# Fitting a minibinder to a SnoaL-like polyketide cyclase

A surface made of methionines, other nonpolar side chains and exposed loop backbone poses two chemical problems. A binder has to cover the greasy groups closely, yet leave each polar group a hydrogen-bond partner or access to water. This site on a SnoaL-like polyketide cyclase from Chitinophagaceae is such a surface, and a 63-residue minibinder meets it with β-strands and loops.

Target sequence: MSLRAFIHDFYENAINGKAKTRALLEPFVADETLLEHVDSFEAGFPLYRVAIEDIVEEGNRIVLRARFHGTHTGNFNGIPASGRTVEVPFMMMYHIEDGKIVQHWLFADTMDLLTQMGMMKRPEAQAAV

Starting binder: SPPKITLLWEAEGSDGILVRVYRVDKPDGTIDLVFVFEDLDTGEITIYIRDENLDLLEEITYN

A model of the two together, with the target as the first chain:
Amino acid sequence: MSLRAFIHDFYENAINGKAKTRALLEPFVADETLLEHVDSFEAGFPLYRVAIEDIVEEGNRIVLRARFHGTHTGNFNGIPASGRTVEVPFMMMYHIEDGKIVQHWLFADTMDLLTQMGMMKRPEAQAAV
Amino acid sequence: SPPKITLLWEAEGSDGILVRVYRVDKPDGTIDLVFVFEDLDTGEITIYIRDENLDLLEEITYN
């Protein structure tokens, strides 16, 4: 199975619109910190989805340009539900060994996420520009 | 009695912003959430204090 096919299968079968249980994730993920990351975001944004926009691969590594889609209806790391729907672009590098993700690197705009969740407020006069 | 402060979440994004979120249990039984944003490039710190309904109570910026 190609890395491109592996990543599409991962998002389709374990992530997008799924409860993201360990049984669903285990065939794809050996990286414990990724499992914890997925748990945290699923708790805050139940059944969240990721749209893959671009894929670059080389050797055992794949880089995604992607977009996170979720509604903050759960508790996210202690932050109570805001009810806000977010759409956050991000990039992720995965290192894959023996058919499983063993390491990841997330590149995301944390301020964008928190602003869309309503935790940051833009100045109203400047936001009109 | 003094308020109880608990760190709930800490994250550093690739944008160079370090985020810390605290829960403050106040003596009157109410809860505040304190969001601390540090720009690691400039050293600017912005603090948002919100009640348990996420309504903004105070915003403070340091440079």

None of these binders has been made or assayed; all structures and outcomes are computed. Each trial changes the best design so far, called the incumbent, and its changes carry forward only if the variant takes over.

## Trial 1: L8Q + D15K

Binder L8, on strand 1, rests against target G78, while loop residue D15 sits near the like charge of target D109. Relative to the starting design, the pair greatly strengthens the predicted association, and the variant becomes the incumbent.

Q8 still meets target G78, and K15 has no stable contact. Relief of charge repulsion is a plausible reason, although Q8 may also contribute.

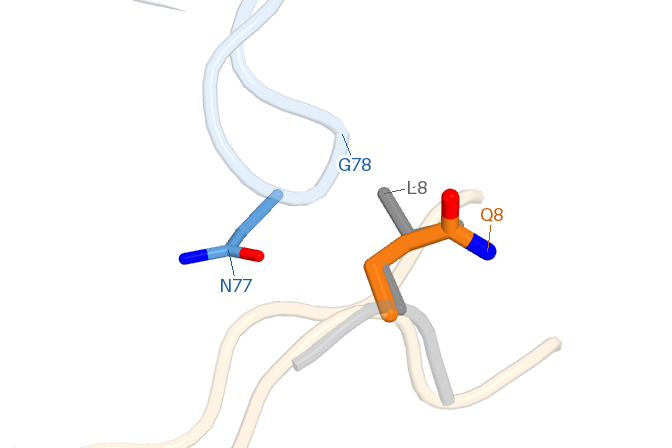
L8Q beside target N77 and G78, with the old side chain gray, the new one orange and target residues blue. These views use one predicted model apiece and draw its polar contacts as dashes; the discussion ignores those that don't recur across predictions.

## Trial 2: L33K + Y48L

L33, on strand 3, touches target P80. Y48, on strand 4, lies against target M120 and hydrogen-bonds to the backbone of target K121. After these changes, the binder is expected to bind far more loosely, so the incumbent stays.

The variant cannot be placed reliably on the target. A charge at a nonpolar contact and the loss of tyrosine's ring and hydroxyl could each be costly.

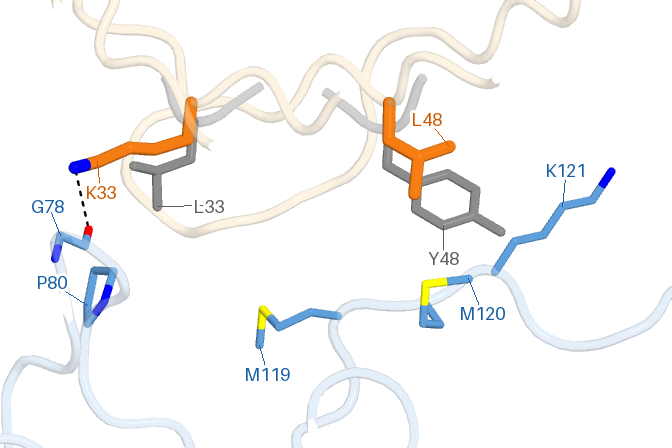
L33K + Y48L with target P80, M120 and K121.

## Trial 3: R50I + L54F

R50, on strand 4, hydrogen-bonds to the backbone of target G118 and M119 and leans on the latter. Loop residue L54 nestles against target P80, S82 and M119. With both changes built in, the target is predicted to find the binder a much looser partner, and neither is kept.

No dependable binding arrangement emerges. Isoleucine cannot supply arginine's hydrogen bonds, and phenylalanine may crowd the leucine's space.

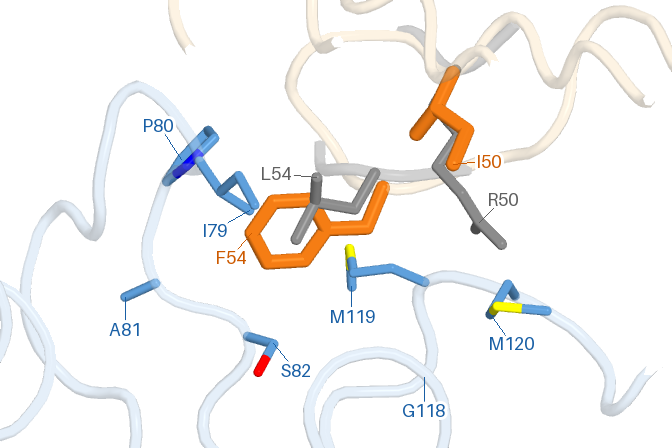
R50I + L54F, laid onto the earlier design's pose, with target P80, S82, G118 and M119.

## Trial 4: L33F + F35S

On strand 3, L33 meets target P80 and F35 covers target I79 and M119. Predicted binding strength for this variant is far below the incumbent's, so it is dropped.

Its position on the target is uncertain. Small, polar serine probably leaves a greasy patch uncovered, though the added bulk of F33 may share the blame.

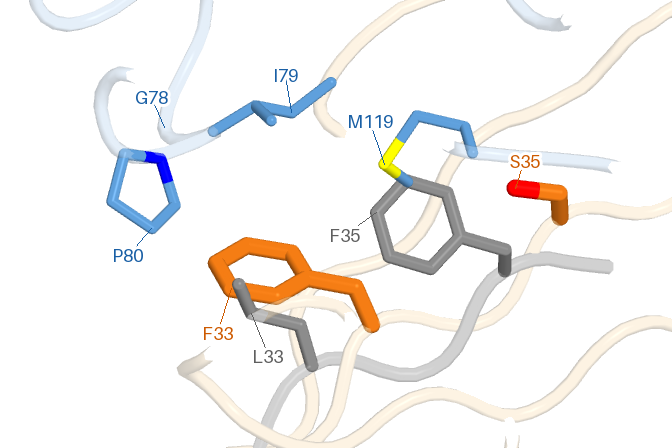
L33F + F35S with target I79, P80 and M119.

## Trial 5: Q8L + L33Y

Q8, beside target G78, reverts to leucine, and L33, against target P80, becomes tyrosine. Relative to the incumbent, this greatly weakens the modelled association, and both changes are discarded.

The new residues keep the same partners, so the contacts do not explain the loss.

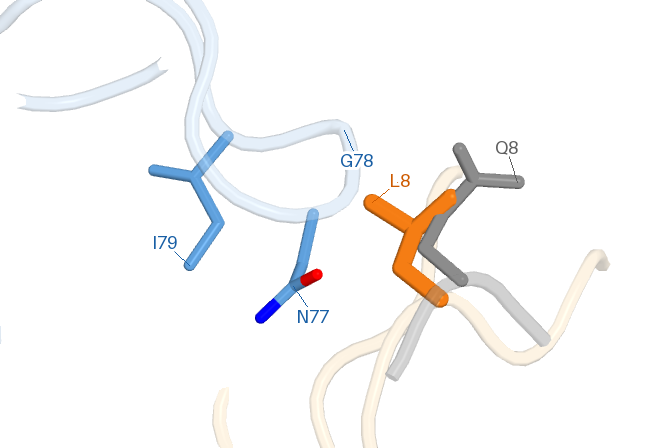
Q8L with target N77, G78 and I79.

## Trial 6: W9N + E59D

W9, on strand 1, spans target F76, N77, T110 and L114. E59, on strand 5, forms a salt bridge with target K121. After the changes, the binder is predicted to hold on much more loosely, and the incumbent remains.

The modelled complex is unreliable. Asparagine probably cannot reach from loop to helix as tryptophan does, and the shorter aspartate may miss the lysine.

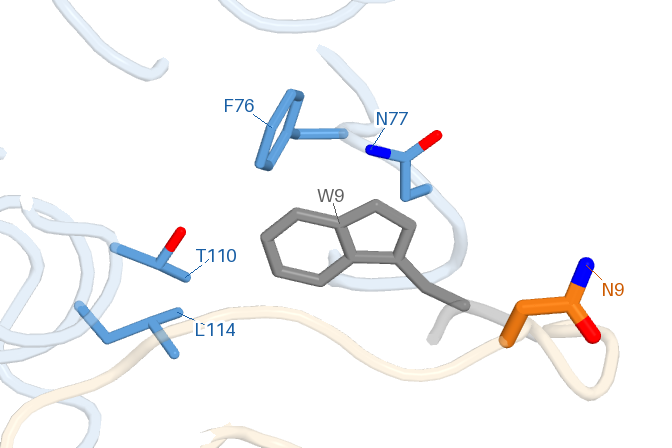
W9N, laid onto the earlier design's pose, with target F76, N77, T110 and L114.

## Trial 7: F37V + E52D

F37, on strand 3, contacts target M111, L114 and M120, while loop residue E52 only grazes target P80. If both are changed, the target is expected to find an essentially unchanged partner, and the incumbent stays.

V37 keeps both methionines but loses target L114, D52 remains peripheral, and binder F35 gains target M120. The neighbouring ring may make up for the smaller side chain.

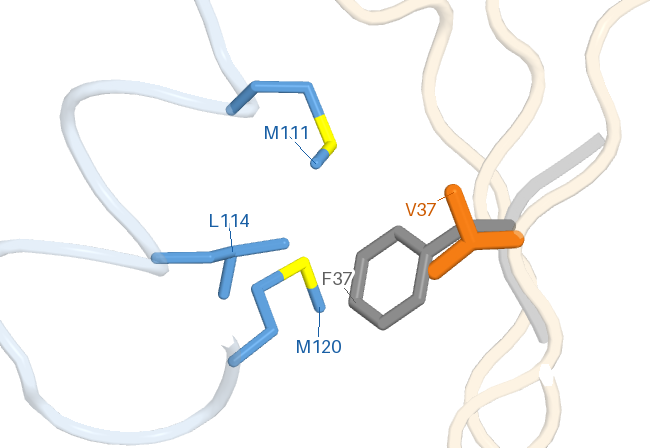
F37V with target M111, L114 and M120.

## Trial 8: E12S + R50V

E12, on strand 1, brushes target T110, and R50 bonds to the backbone of target G118 and M119. Computed binding strength seems far lower than the incumbent's, so the pair is dropped.

S12 gains a backbone hydrogen bond to target T110, but V50 has no lasting contact, and binder E59 loses its salt bridge with target K121. These losses probably outweigh the gain.

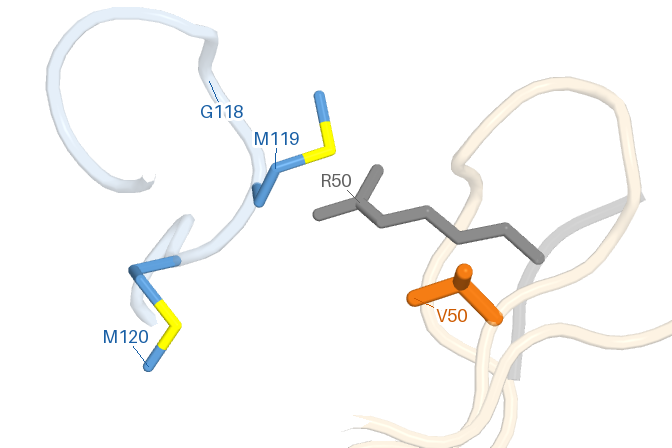
R50V with target G118, M119 and M120.

## Trial 9: Q8L + R50K

Leucine again replaces Q8 at target G78, and lysine replaces R50 at target G118 and M119. Compared with the incumbent, the predicted association weakens sharply, and neither change survives.

L8 still touches target G78. K50 lies against target M119 but hydrogen-bonds only to target G118. Lysine may be unable to bridge backbone groups as arginine's broad tip does, but Q8L, shared with trial 5, could also be responsible.

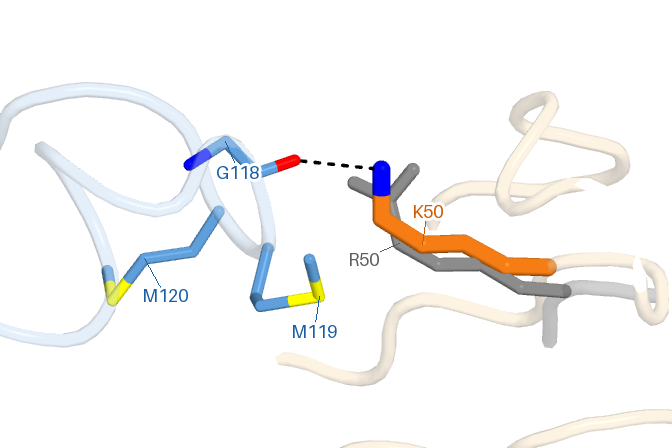
R50K with target G118, M119 and M120.

## Trial 10: R50Y + L54A

R50 holds the backbone of target G118 and M119, and L54 sits among target P80, S82 and M119. After these replacements, the binder is expected to bind far more loosely, leaving the incumbent in place.

No convincing complex forms. Tyrosine probably cannot reproduce arginine's bonding geometry, and alanine may leave a gap.

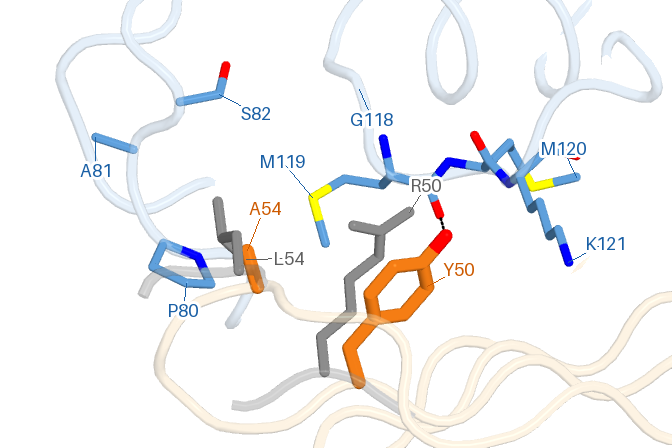
R50Y + L54A with target P80, S82, G118 and M119.

## Trial 11: F37M + R50Q

F37 covers target M111, L114 and M120, while R50 engages target G118 and M119. With these changes, the target is predicted to find the binder a looser partner, though the drop is smaller than in the preceding trial. The incumbent stays.

M37 loses target L114. Q50 still touches target M119 but bonds to the backbone of target M120 instead, and the salt bridge from binder E59 disappears. Binder K15, V19 and L33 pick up target D109, T110 and I79 respectively, which may soften the loss.

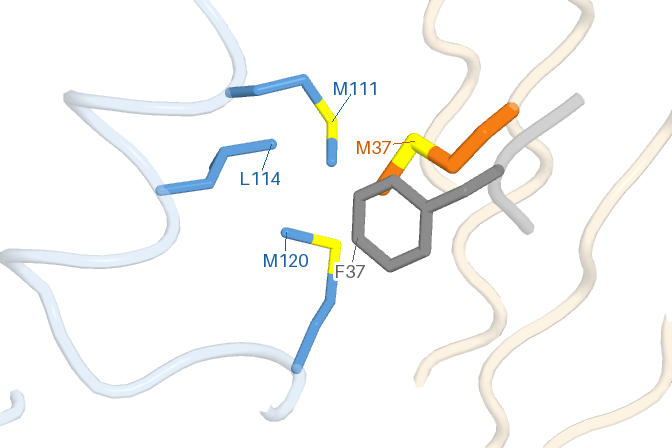
F37M with target M111, L114 and M120.

## Trial 12: Q8T + V19W

Q8 touches target G78, and V19, on strand 2, meets target L114. Modelled binding strength falls far below the incumbent's, and the variant is set aside.

T8 adds a hydrogen bond to the backbone of target N77, and W19 reaches target T110, M111 and L114. These added contacts do not explain the loss; perhaps the large ring strains the fit against the helix.

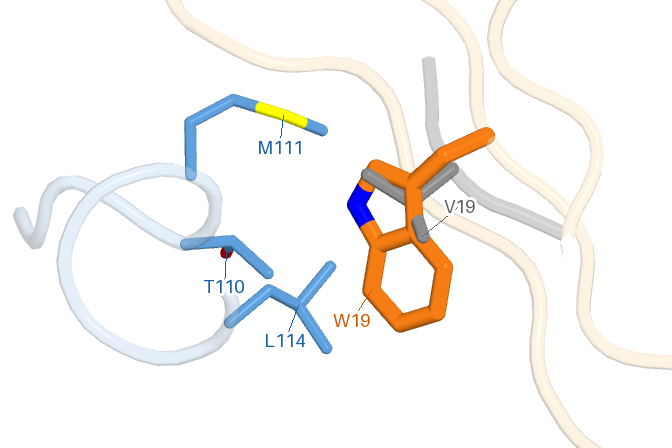
V19W with target T110, M111 and L114.

## Trial 13: S14D + L54H

Loop residue S14 skims target A108 and D109, while L54 contacts target P80, S82 and M119. Relative to the incumbent, the pair greatly weakens the computed association and is rejected.

The binder's placement becomes doubtful. D14 may be repelled by target D109, and polar histidine may suit the largely nonpolar niche poorly.

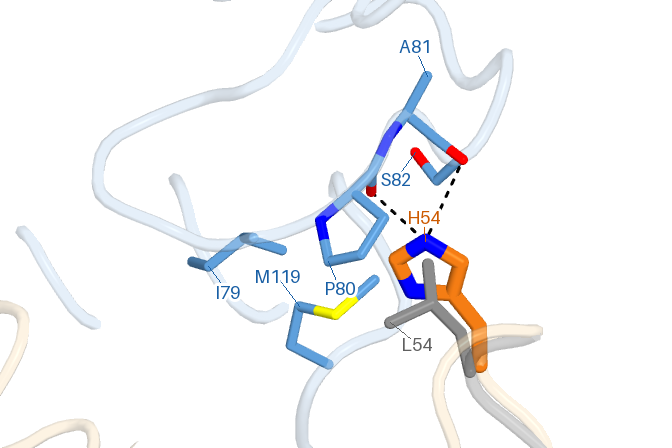
L54H with target I79, P80, S82 and M119.

## Trial 14: F35W + E59L

F35 lies over target I79 and M119, and E59 pairs with target K121. After both changes, predicted binding is much looser, so the incumbent holds.

There is no trustworthy structure to inspect. Leucine cannot form a salt bridge, and tryptophan may be too large for this space.

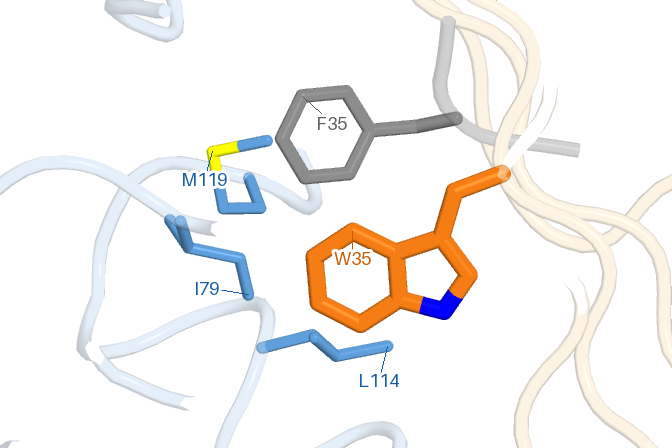
F35W with target I79, L114 and M119.

## Trial 15: A11E + E58D

A11, on strand 1, lightly touches target T110, and E58, on strand 5, has no consistent target contact. With these changes, the target is expected to find the binder a tighter partner, and the variant becomes the incumbent.

E11 still only grazes target T110, and D58 makes no stable contact, so the contacts leave this gain unexplained.

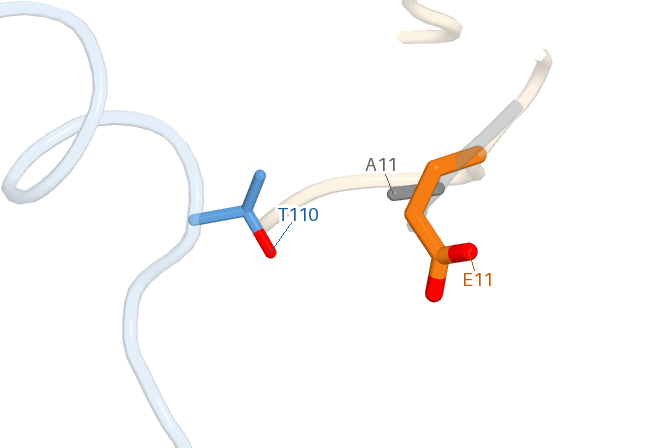
A11E with target T110.

## Trial 16: I17G + R50V

I17, on strand 2, rests against target M111, and R50 bonds to target G118 and M119. Predicted binding strength is far lower than the incumbent's, and both changes are dropped.

The variant finds no reliable seat. Glycine removes a nonpolar side chain and may loosen the strand, while valine cannot replace arginine's hydrogen bonds.

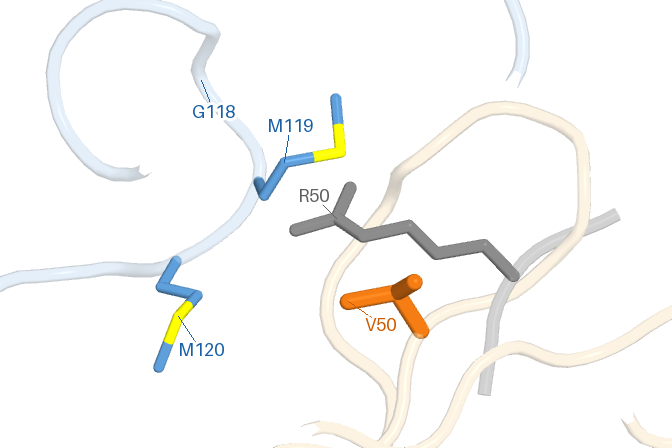
R50V beside target G118, M119 and M120.

## Trial 17: V19I + F35I

In this incumbent, V19 contacts target M111 and L114, and F35 covers target I79 and M119. The pair leaves the predicted association about the same and is not adopted.

I19 adds target T110, and I35 keeps both partners. Binder V21 and L33 gain target G78 and I79 respectively. A branched nonpolar side chain thus appears able to stand in for the ring, at least alongside I19.

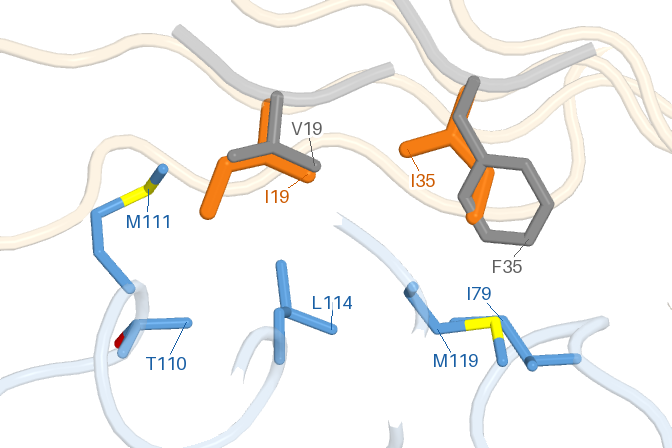
V19I + F35I with target I79, T110, M111, L114 and M119.

## Trial 18: G13S + V19I

G13, on strand 1, just reaches target T110, while V19 meets target M111 and L114. After these changes, the binder is predicted to bind more tightly and becomes the incumbent.

S13 brushes target T110 and M111, and I19 again adds target T110, to which binder E11 now hydrogen-bonds. Binder S14 trades a hydrogen bond with target D109 for one to the backbone of target A108, and settles against target F107. A better seating of this strand and loop may explain the gain, but neither change is tested alone.

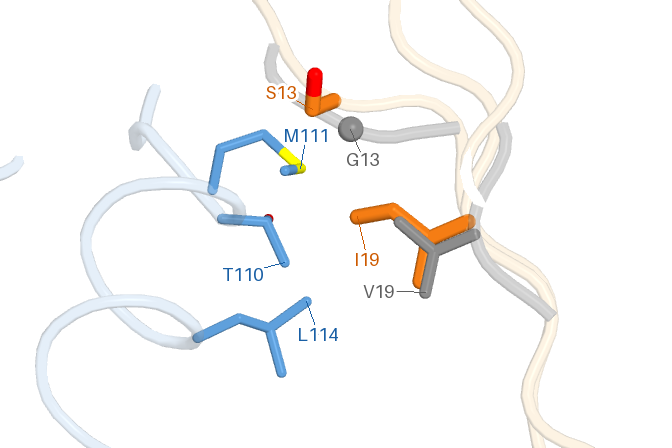
G13S + V19I with target T110, M111 and L114.

## The resulting design

The trial 18 variant is the best overall. It carries L8Q + A11E + G13S + D15K + V19I + E58D and is predicted to bind far more tightly than the starting design. In its confidently modelled interface, binder K15 forms a salt bridge with target D109.

Final binder: SPPKITLQWEEESSKGILIRVYRVDKPDGTIDLVFVFEDLDTGEITIYIRDENLDLLDEITYN

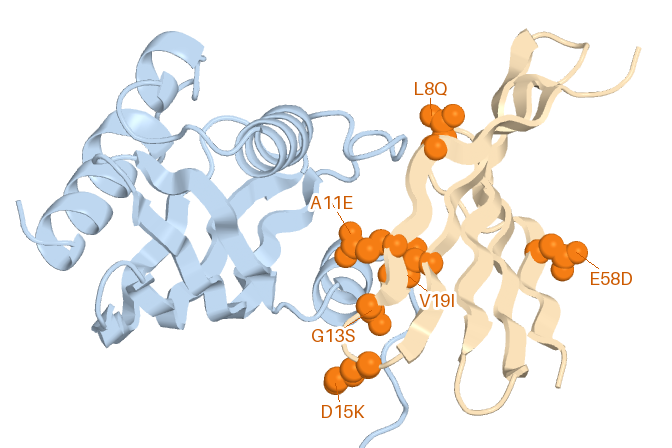
The final complex, with the target pale blue, the binder pale orange and side chains that differ from the start as orange spheres.

## What this target wants from a binder

Because every trial pairs two changes, preferences at single positions are inferences. The predictions favor a nonpolar face of well-matched sizes. Binder W9 spans the target's F76 loop and L114 helix, I17 and I19 cover that helix, and V21, L33 and L54 gather around target I79 and P80. Binder F35 and F37 cover the target's methionines, and smaller nonpolar residues appear tolerable there: isoleucine at 35 or valine at 37.

Around this face, the predictions favor specific polar partners. Binder R50 bonds to the backbone of target G118 and M119, and every variant lacking it is predicted to bind more weakly. Binder E59 and K15 complement target K121 and D109, while binder E11 and S14 hydrogen-bond to target T110 and A108. Glutamine appears preferable at binder position 8, for reasons the contacts do not reveal.

The predictions argue against acidic residues near target D109, against lysine or aromatic rings at binder position 33, and against tryptophan at 19 or 35. They also disfavor replacing binder L54, or cutting W9, I17 or F35 down to a small or polar residue.